The target was an SgcJ/EcaC family oxidoreductase from Sphingomonas, or possibly one domain of it, and the binder was a 119-residue nanobody.

Target sequence: MIDRAAADALCAALTAAWNAGDGDAFAAVFSPQADFVNVLGHHACGRDEIAAGHRGIFESVYKGSRNRFSVQDLRDLGGLALMHVKASLDVAEGPMAGAHEALMSVIVDDRDGEPCIVALHNTFVREMPDLKRS

Starting nanobody: QVQLVESGGGLVQAGGSLRLSCAASGYTGGFGRMGWYRQAPGKERELVAGIYKSGILTYYADSVKGRFTISRDNAKNTVYLQMNSLKPEDTAVYYCAASKSSSSRDYYWGQGTQVTVSS

Here is the predicted structure of the unmutated complex.
């Protein structure tokens, strides 16, 4: 499996691509057939859909936003790696304005000698909704 | 038959710059990861910088971020380390390292090149 240096390199690449608003650079660290599930449960199938989706949000809801991806933990799955990645997102304006935290489960493969993300599942950190109000 | 040959080391004043080169031969498949390690007297060898085949993914130790830049020329099978704003604590033997994959268990190593930074 990958080491911590490789995991940090992946997060640095995602951070740089997000902060440049570059959806193609963001998708470049994913495998051609990677699965990406966003915070709304929308599933992008493959690198091209991941790129198109990120170009879209960088031109709209997340235009001009800043993000920072950091490795929280890294586990060996017998050839693949599982890492959890924290995202700290700052959105200047619009319906998502403010600071947001997200946690991602990320599967990484390095079988071709270069690490790439094969699956990513993203979740916003939220408080429990008040379900007992009458 | 894999050989890694470093060059570009030497003596430099603090604040100065050096560019290290490492030419790799004897492996037709290309290396997945190349990088630089260093070892100062009485200390353990430490990772300084790494770069993957595509050139997209790079790694730097915190102590060198913003001062050192790693790059790679796949046509020449060569990795470079541009070292700027050198400090006396950068004094070490610098080793080129290469591996077939991002797994770090099987490294090939160069013989090392001395970098000495005087105050």

The site combined a largely nonpolar helical surface (target A5, A6, A9, L10, A13, A28 and V29) with loops carrying acidic D3, D110 and E114, along with G113 and P115. Numbering runs sequentially along each chain and follows no antibody scheme. All structures and binding outcomes here were computed predictions, and none came from an assay.

At the start, the nanobody's R33 in CDR1 formed a salt bridge with target D3. From CDR2, Y52, L57 and Y59 lay against the helical surface and P115, while S54 hydrogen-bonded to target E114. From CDR3, S102 reached target D110. Each trial altered the parent sequence, meaning the best design up to that point.

The first trial made the swap S101G in CDR3, where the serine only grazed target D110 and G113. The variant ranked higher and became the parent sequence. Glycine kept a faint contact with G113, and binder Y52 lost its contact with target A6. These contacts did not explain the gain, though glycine may have allowed a backbone shape that suited the loop.

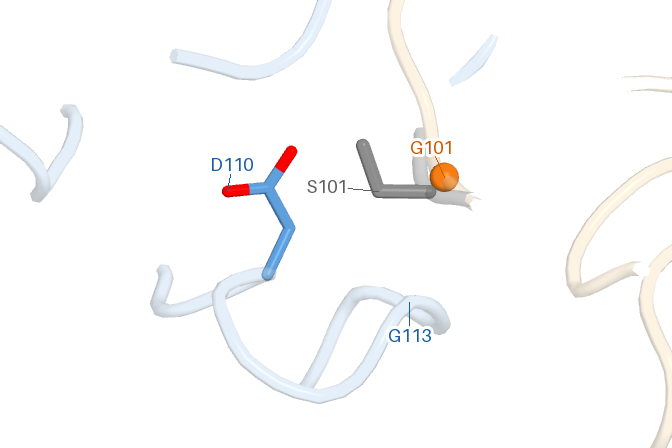
S101G beside target D110 and G113, with the old side chain in gray, the new one in orange and target residues in blue. These views use one predicted model apiece and draw its polar contacts as dashes; the text goes by what most predictions agree on, which may be fewer bonds.

Next door, S102Y replaced a serine that rested against target I2 and D110 and hydrogen-bonded to D110. This design ranked far lower, and the serine stayed. The binder could no longer be placed reliably on the target. Tyrosine also has a hydroxyl, but carries it at the end of a bulky ring, probably too far out to take over the serine's bond.

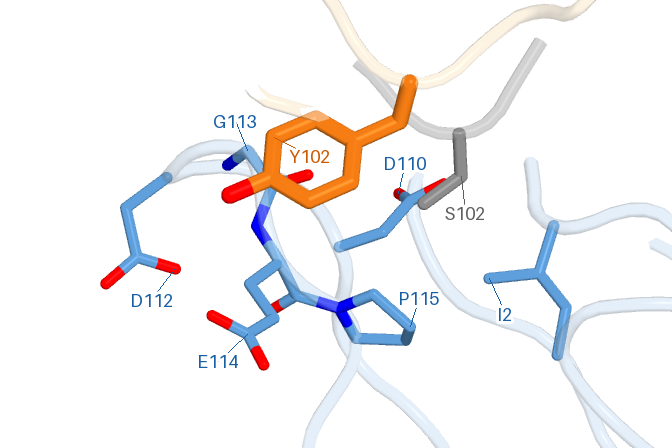
S102Y with target I2, D110 and the stretch from D112 to P115.

The third trial, G101D, put an aspartate where the binder's glycine had skimmed target G113. It ranked lower than the parent sequence and was dropped. The aspartate found no consistent partner on the target, so it may have restricted the loop while offering nothing in return.

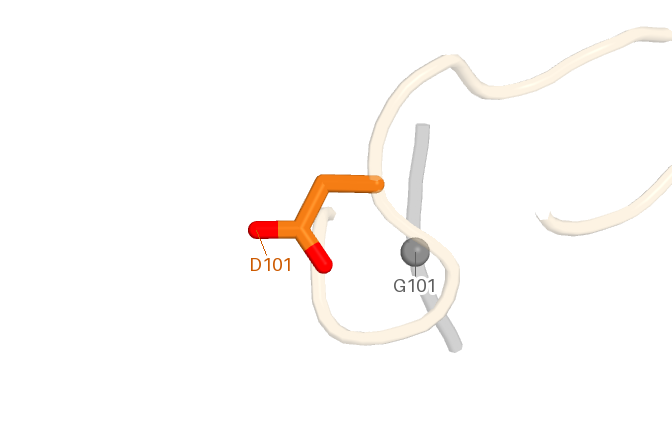
G101D, with the old binder laid onto the new pose and no target residue near enough to draw.

In CDR2, Y59E exchanged a tyrosine lying against target A5 for a glutamate. The ranking hardly moved, and the parent sequence was retained. Glutamate still contacted A5, although its charge now sat close to the like charge of target D3. The helix contact apparently did not require a ring at this position.

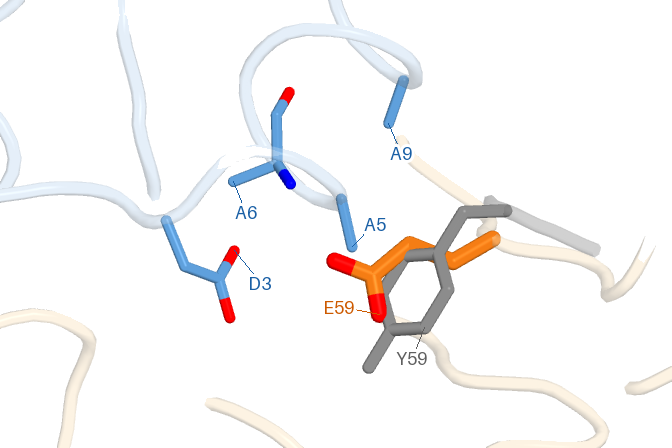
Y59E near target D3, A5, A6 and A9.

Y52K, also in CDR2, replaced a tyrosine that lay against target E114 and P115. The result ranked far lower and was discarded. No dependable binding arrangement emerged. A lysine might seem a natural partner for E114, but its flexible, charged chain was probably a poor substitute for a flat ring against proline.

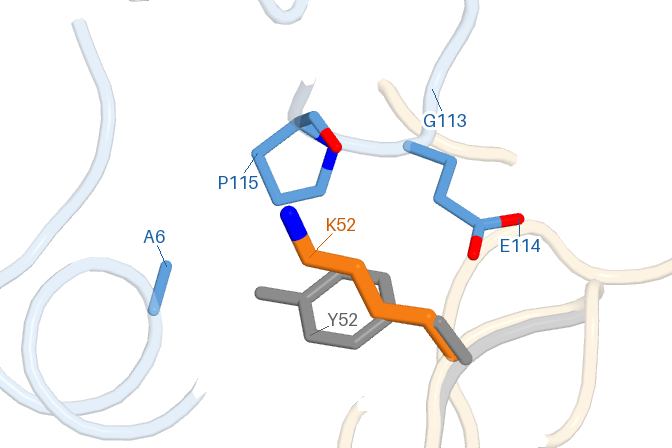
Y52K laid onto the parent's pose, with target A6, G113, E114 and P115.

The sixth trial paired two CDR3 swaps, G101S and S104P. Beforehand, the glycine had lightly touched target G113, and the serine had done the same at target D3. The pair ranked about level with the parent sequence, and neither swap was kept. The restored S101 grazed G113, P104 settled against D3, and binder Y52 regained target A6. Since serine at 101 had earlier ranked below glycine, the proline may have offset a small cost, but it was not tested on this parent alone.

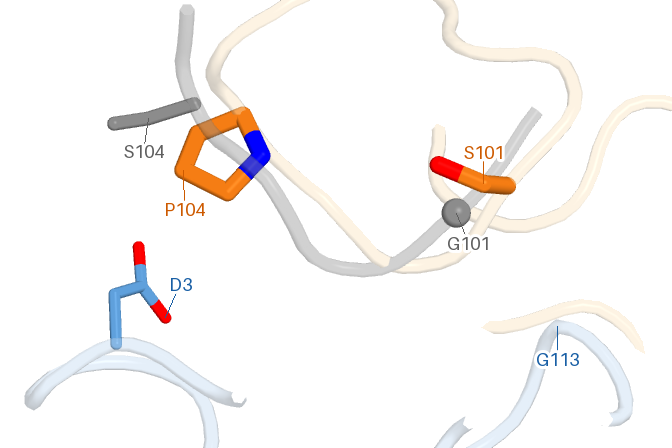
S104P and G101S with target D3 and G113.

With Y52M, the binder's tyrosine against target E114 and P115 gave way to methionine. This variant ranked far lower, so tyrosine remained. The predicted complex was too uncertain for its contacts to be read. Methionine is nonpolar and fairly large, which suggested that hydrophobicity alone could not replace the ring.

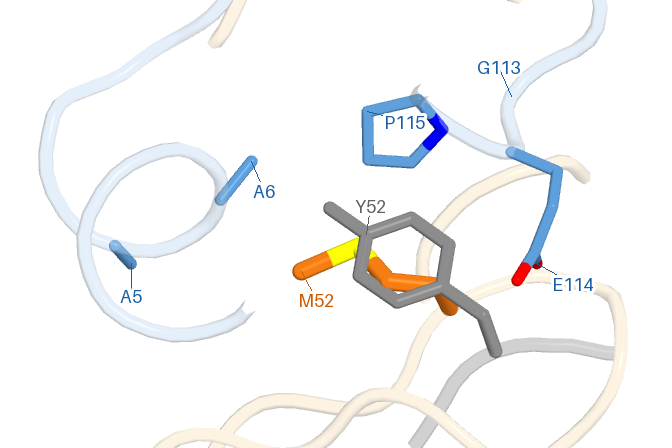
Y52M with target A5, A6, G113, E114 and P115.

Y52N then offered a short polar amide in place of the same tyrosine and its contacts with target E114 and P115. It ranked far below the parent sequence and was set aside, with no trustworthy placement on the target. Asparagine can form hydrogen bonds, but probably had too little surface to cover the proline.

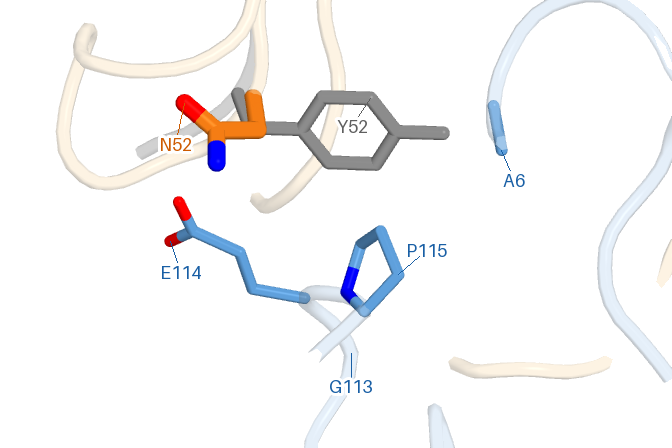
Y52N laid onto the parent's pose, with target A6, G113, E114 and P115.

The ninth trial, Y52F, removed the hydroxyl from the tyrosine that contacted target E114 and P115. The design ranked far higher and became the new parent sequence. Phenylalanine sat against target A6 and P115. Elsewhere, the backbone of binder K53 gained a hydrogen bond to E114, and binder S104 gained one to D3. Binder S102 shifted its packing from target D110 to G113 while keeping its hydrogen bond to D110.

Taken together, the swaps at 52 suggested that the site favored an aromatic ring with a nonpolar tip. The hydroxyl may have been awkward to bury beside alanine and proline, and removing it may have let the neighboring loops settle.

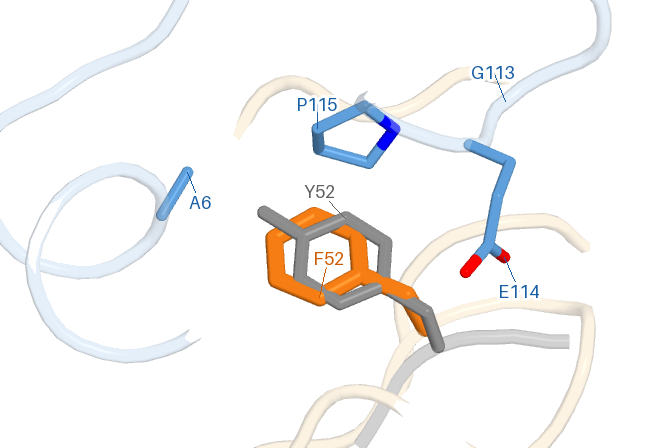
Y52F with target A6, G113, E114 and P115.

S102Y was then tried on the F52 background, where the serine hydrogen-bonded to target D110 and lay against G113. Once again it ranked far lower, and serine was kept. This time the contacts could be read: tyrosine pressed against D110 and G113 without the hydrogen bond, and binder K53 lost its backbone bond to E114. Both tyrosine trials pointed to a position better suited to a small hydrogen-bond donor than to bulk.

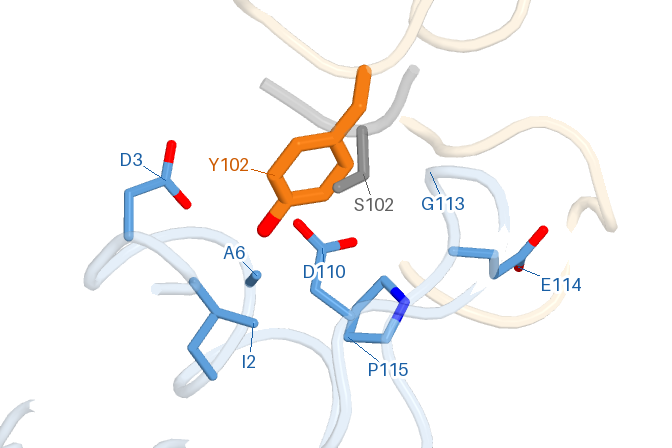
S102Y with target I2, D3, A6, D110, G113, E114 and P115.

G101A added a single methyl group to the binder's glycine, which still just reached target G113. The ranking came out lower, leaving glycine in place. Alanine made no lasting target contact, and the bonds around it rearranged. Binder S102 traded its hydrogen bond to D110 for one to the backbone of target G113, while at target D3, binder S104 lost its hydrogen bond and binder R105 gained a salt bridge. Serine, aspartate and alanine had now each ranked below glycine, suggesting that 101 mattered through the shape of CDR3.

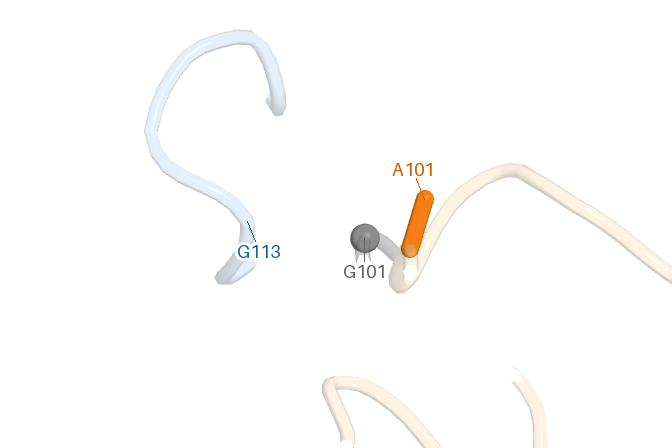
G101A beside target G113.

The twelfth trial combined S54V and Y59F in CDR2. The serine had hydrogen-bonded to target E114 through both backbone and side chain, and the tyrosine had rested on target A5 and A9. Together the swaps ranked far lower, and both were discarded. The binder had no reliable predicted position. Valine cannot make the serine's side-chain bond, and 59 had earlier tolerated glutamate, so S54V was the likelier cause, but this trial could not separate the two.

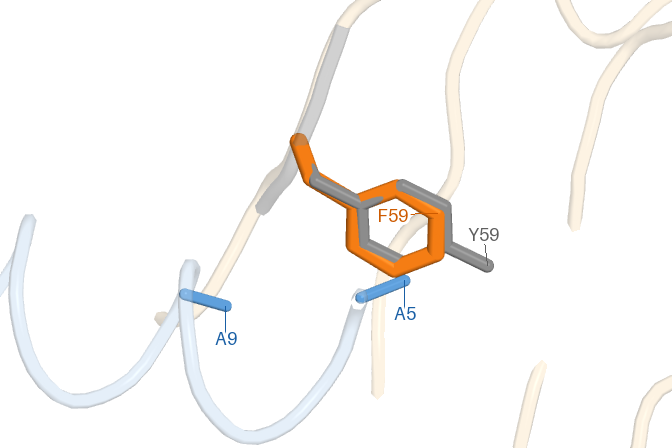
Y59F laid onto the parent's pose, with target A5 and A9.

Another pair followed, T58I in CDR2 and S104I in CDR3. The threonine had brushed target A9, and the serine had hydrogen-bonded to target D3. This combination ranked higher, and both isoleucines entered the parent sequence. I58 still only brushed A9, and I104 made slight contact with D3 without the hydrogen bond. Binder S102 gained a hydrogen bond to the backbone of target D110. The benefit may have come indirectly, through better seating of the loops, and neither swap could be credited alone.

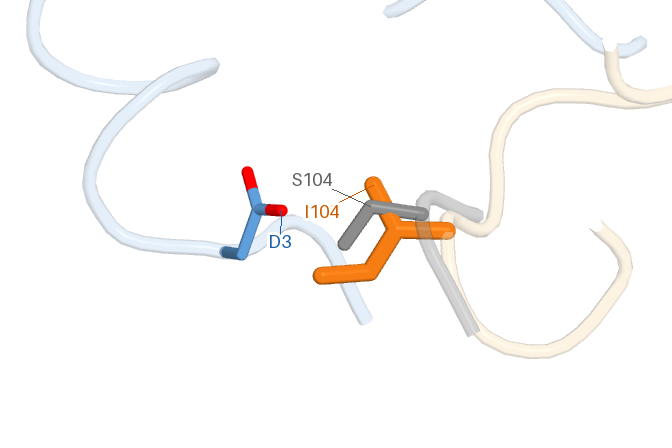
S104I beside target D3.

In CDR1, R33Y replaced the arginine that formed a salt bridge with target D3. The variant ranked far lower and was not carried forward. Tyrosine merely grazed target A5, and the nanobody shifted on the target. Binder L47 now met A5 and binder Y59 met D8, while S102 lost its bond to the D110 backbone and its packing against G113. The salt bridge had probably helped set the orientation of the whole binder.

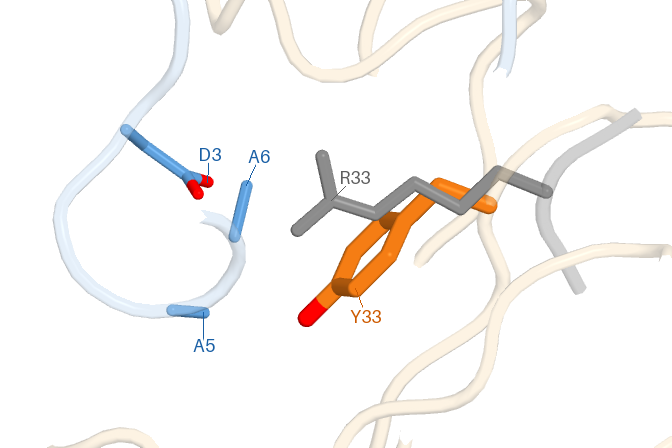
R33Y with target D3, A5 and A6.

S54E put glutamate in place of the CDR2 serine that held target E114 by backbone and side-chain hydrogen bonds. It ranked far below the parent sequence, which was retained. The backbone bond survived, but the new side chain only leaned against E114. Binder K53 gained a backbone-to-backbone bond with target G113, and binder S102 lost its bond to the D110 backbone. Like valine, glutamate lacked the serine's hydroxyl donor, and it probably added repulsion by bringing two acids together.

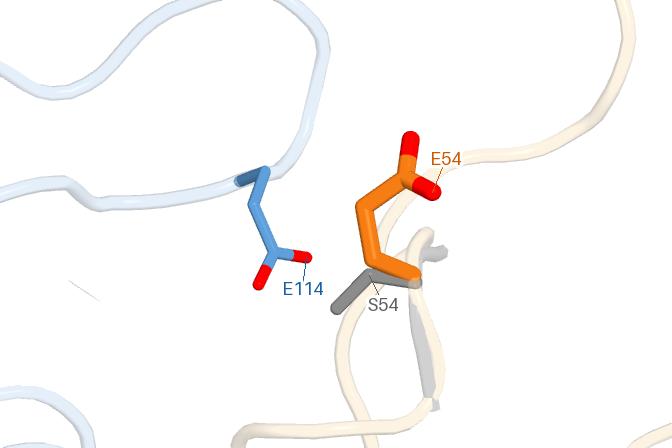
S54E beside target E114.

The best design overall was the one from the thirteenth trial, carrying Y52F, T58I, S101G and S104I. It ranked far higher than the starting nanobody, and its interface was predicted with confidence.

Final nanobody: QVQLVESGGGLVQAGGSLRLSCAASGYTGGFGRMGWYRQAPGKERELVAGIFKSGILIYYADSVKGRFTISRDNAKNTVYLQMNSLKPEDTAVYYCAASKGSSIRDYYWGQGTQVTVSS

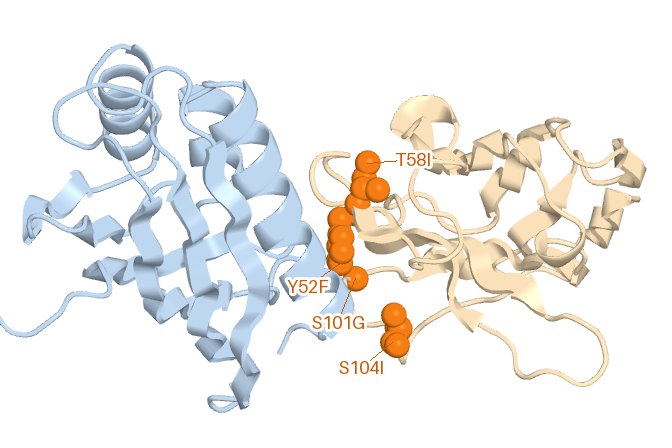
The whole final complex, with the target in pale blue, the binder in pale orange and side chains that differ from the start as orange spheres.

For this target, the predictions favored a nonpolar center with specific partners for the surrounding acids. The center called for phenylalanine at binder position 52, against target A6 and P115. Beside it, L57, which was never varied, covered target A9, L10 and P115, and Y59 lay on A5 and A9 at a more tolerant position. Target D3 was best met by arginine at 33. Small hydroxyl side chains were favored at 54 for target E114, aided by the backbones of binder 53 and 54, and at 102 for target D110. Glycine was preferred at 101, and isoleucines at 58 and 104 helped as a pair despite making little contact.

The predictions argued against nonaromatic residues or the tyrosine hydroxyl at 52, a bulky ring at 102, an acid at 54, a side chain at 101 and loss of the salt bridge from 33. New contacts elsewhere did not make up for losing the side-chain bonds to target D3, D110 or E114 made from 33, 102 and 54.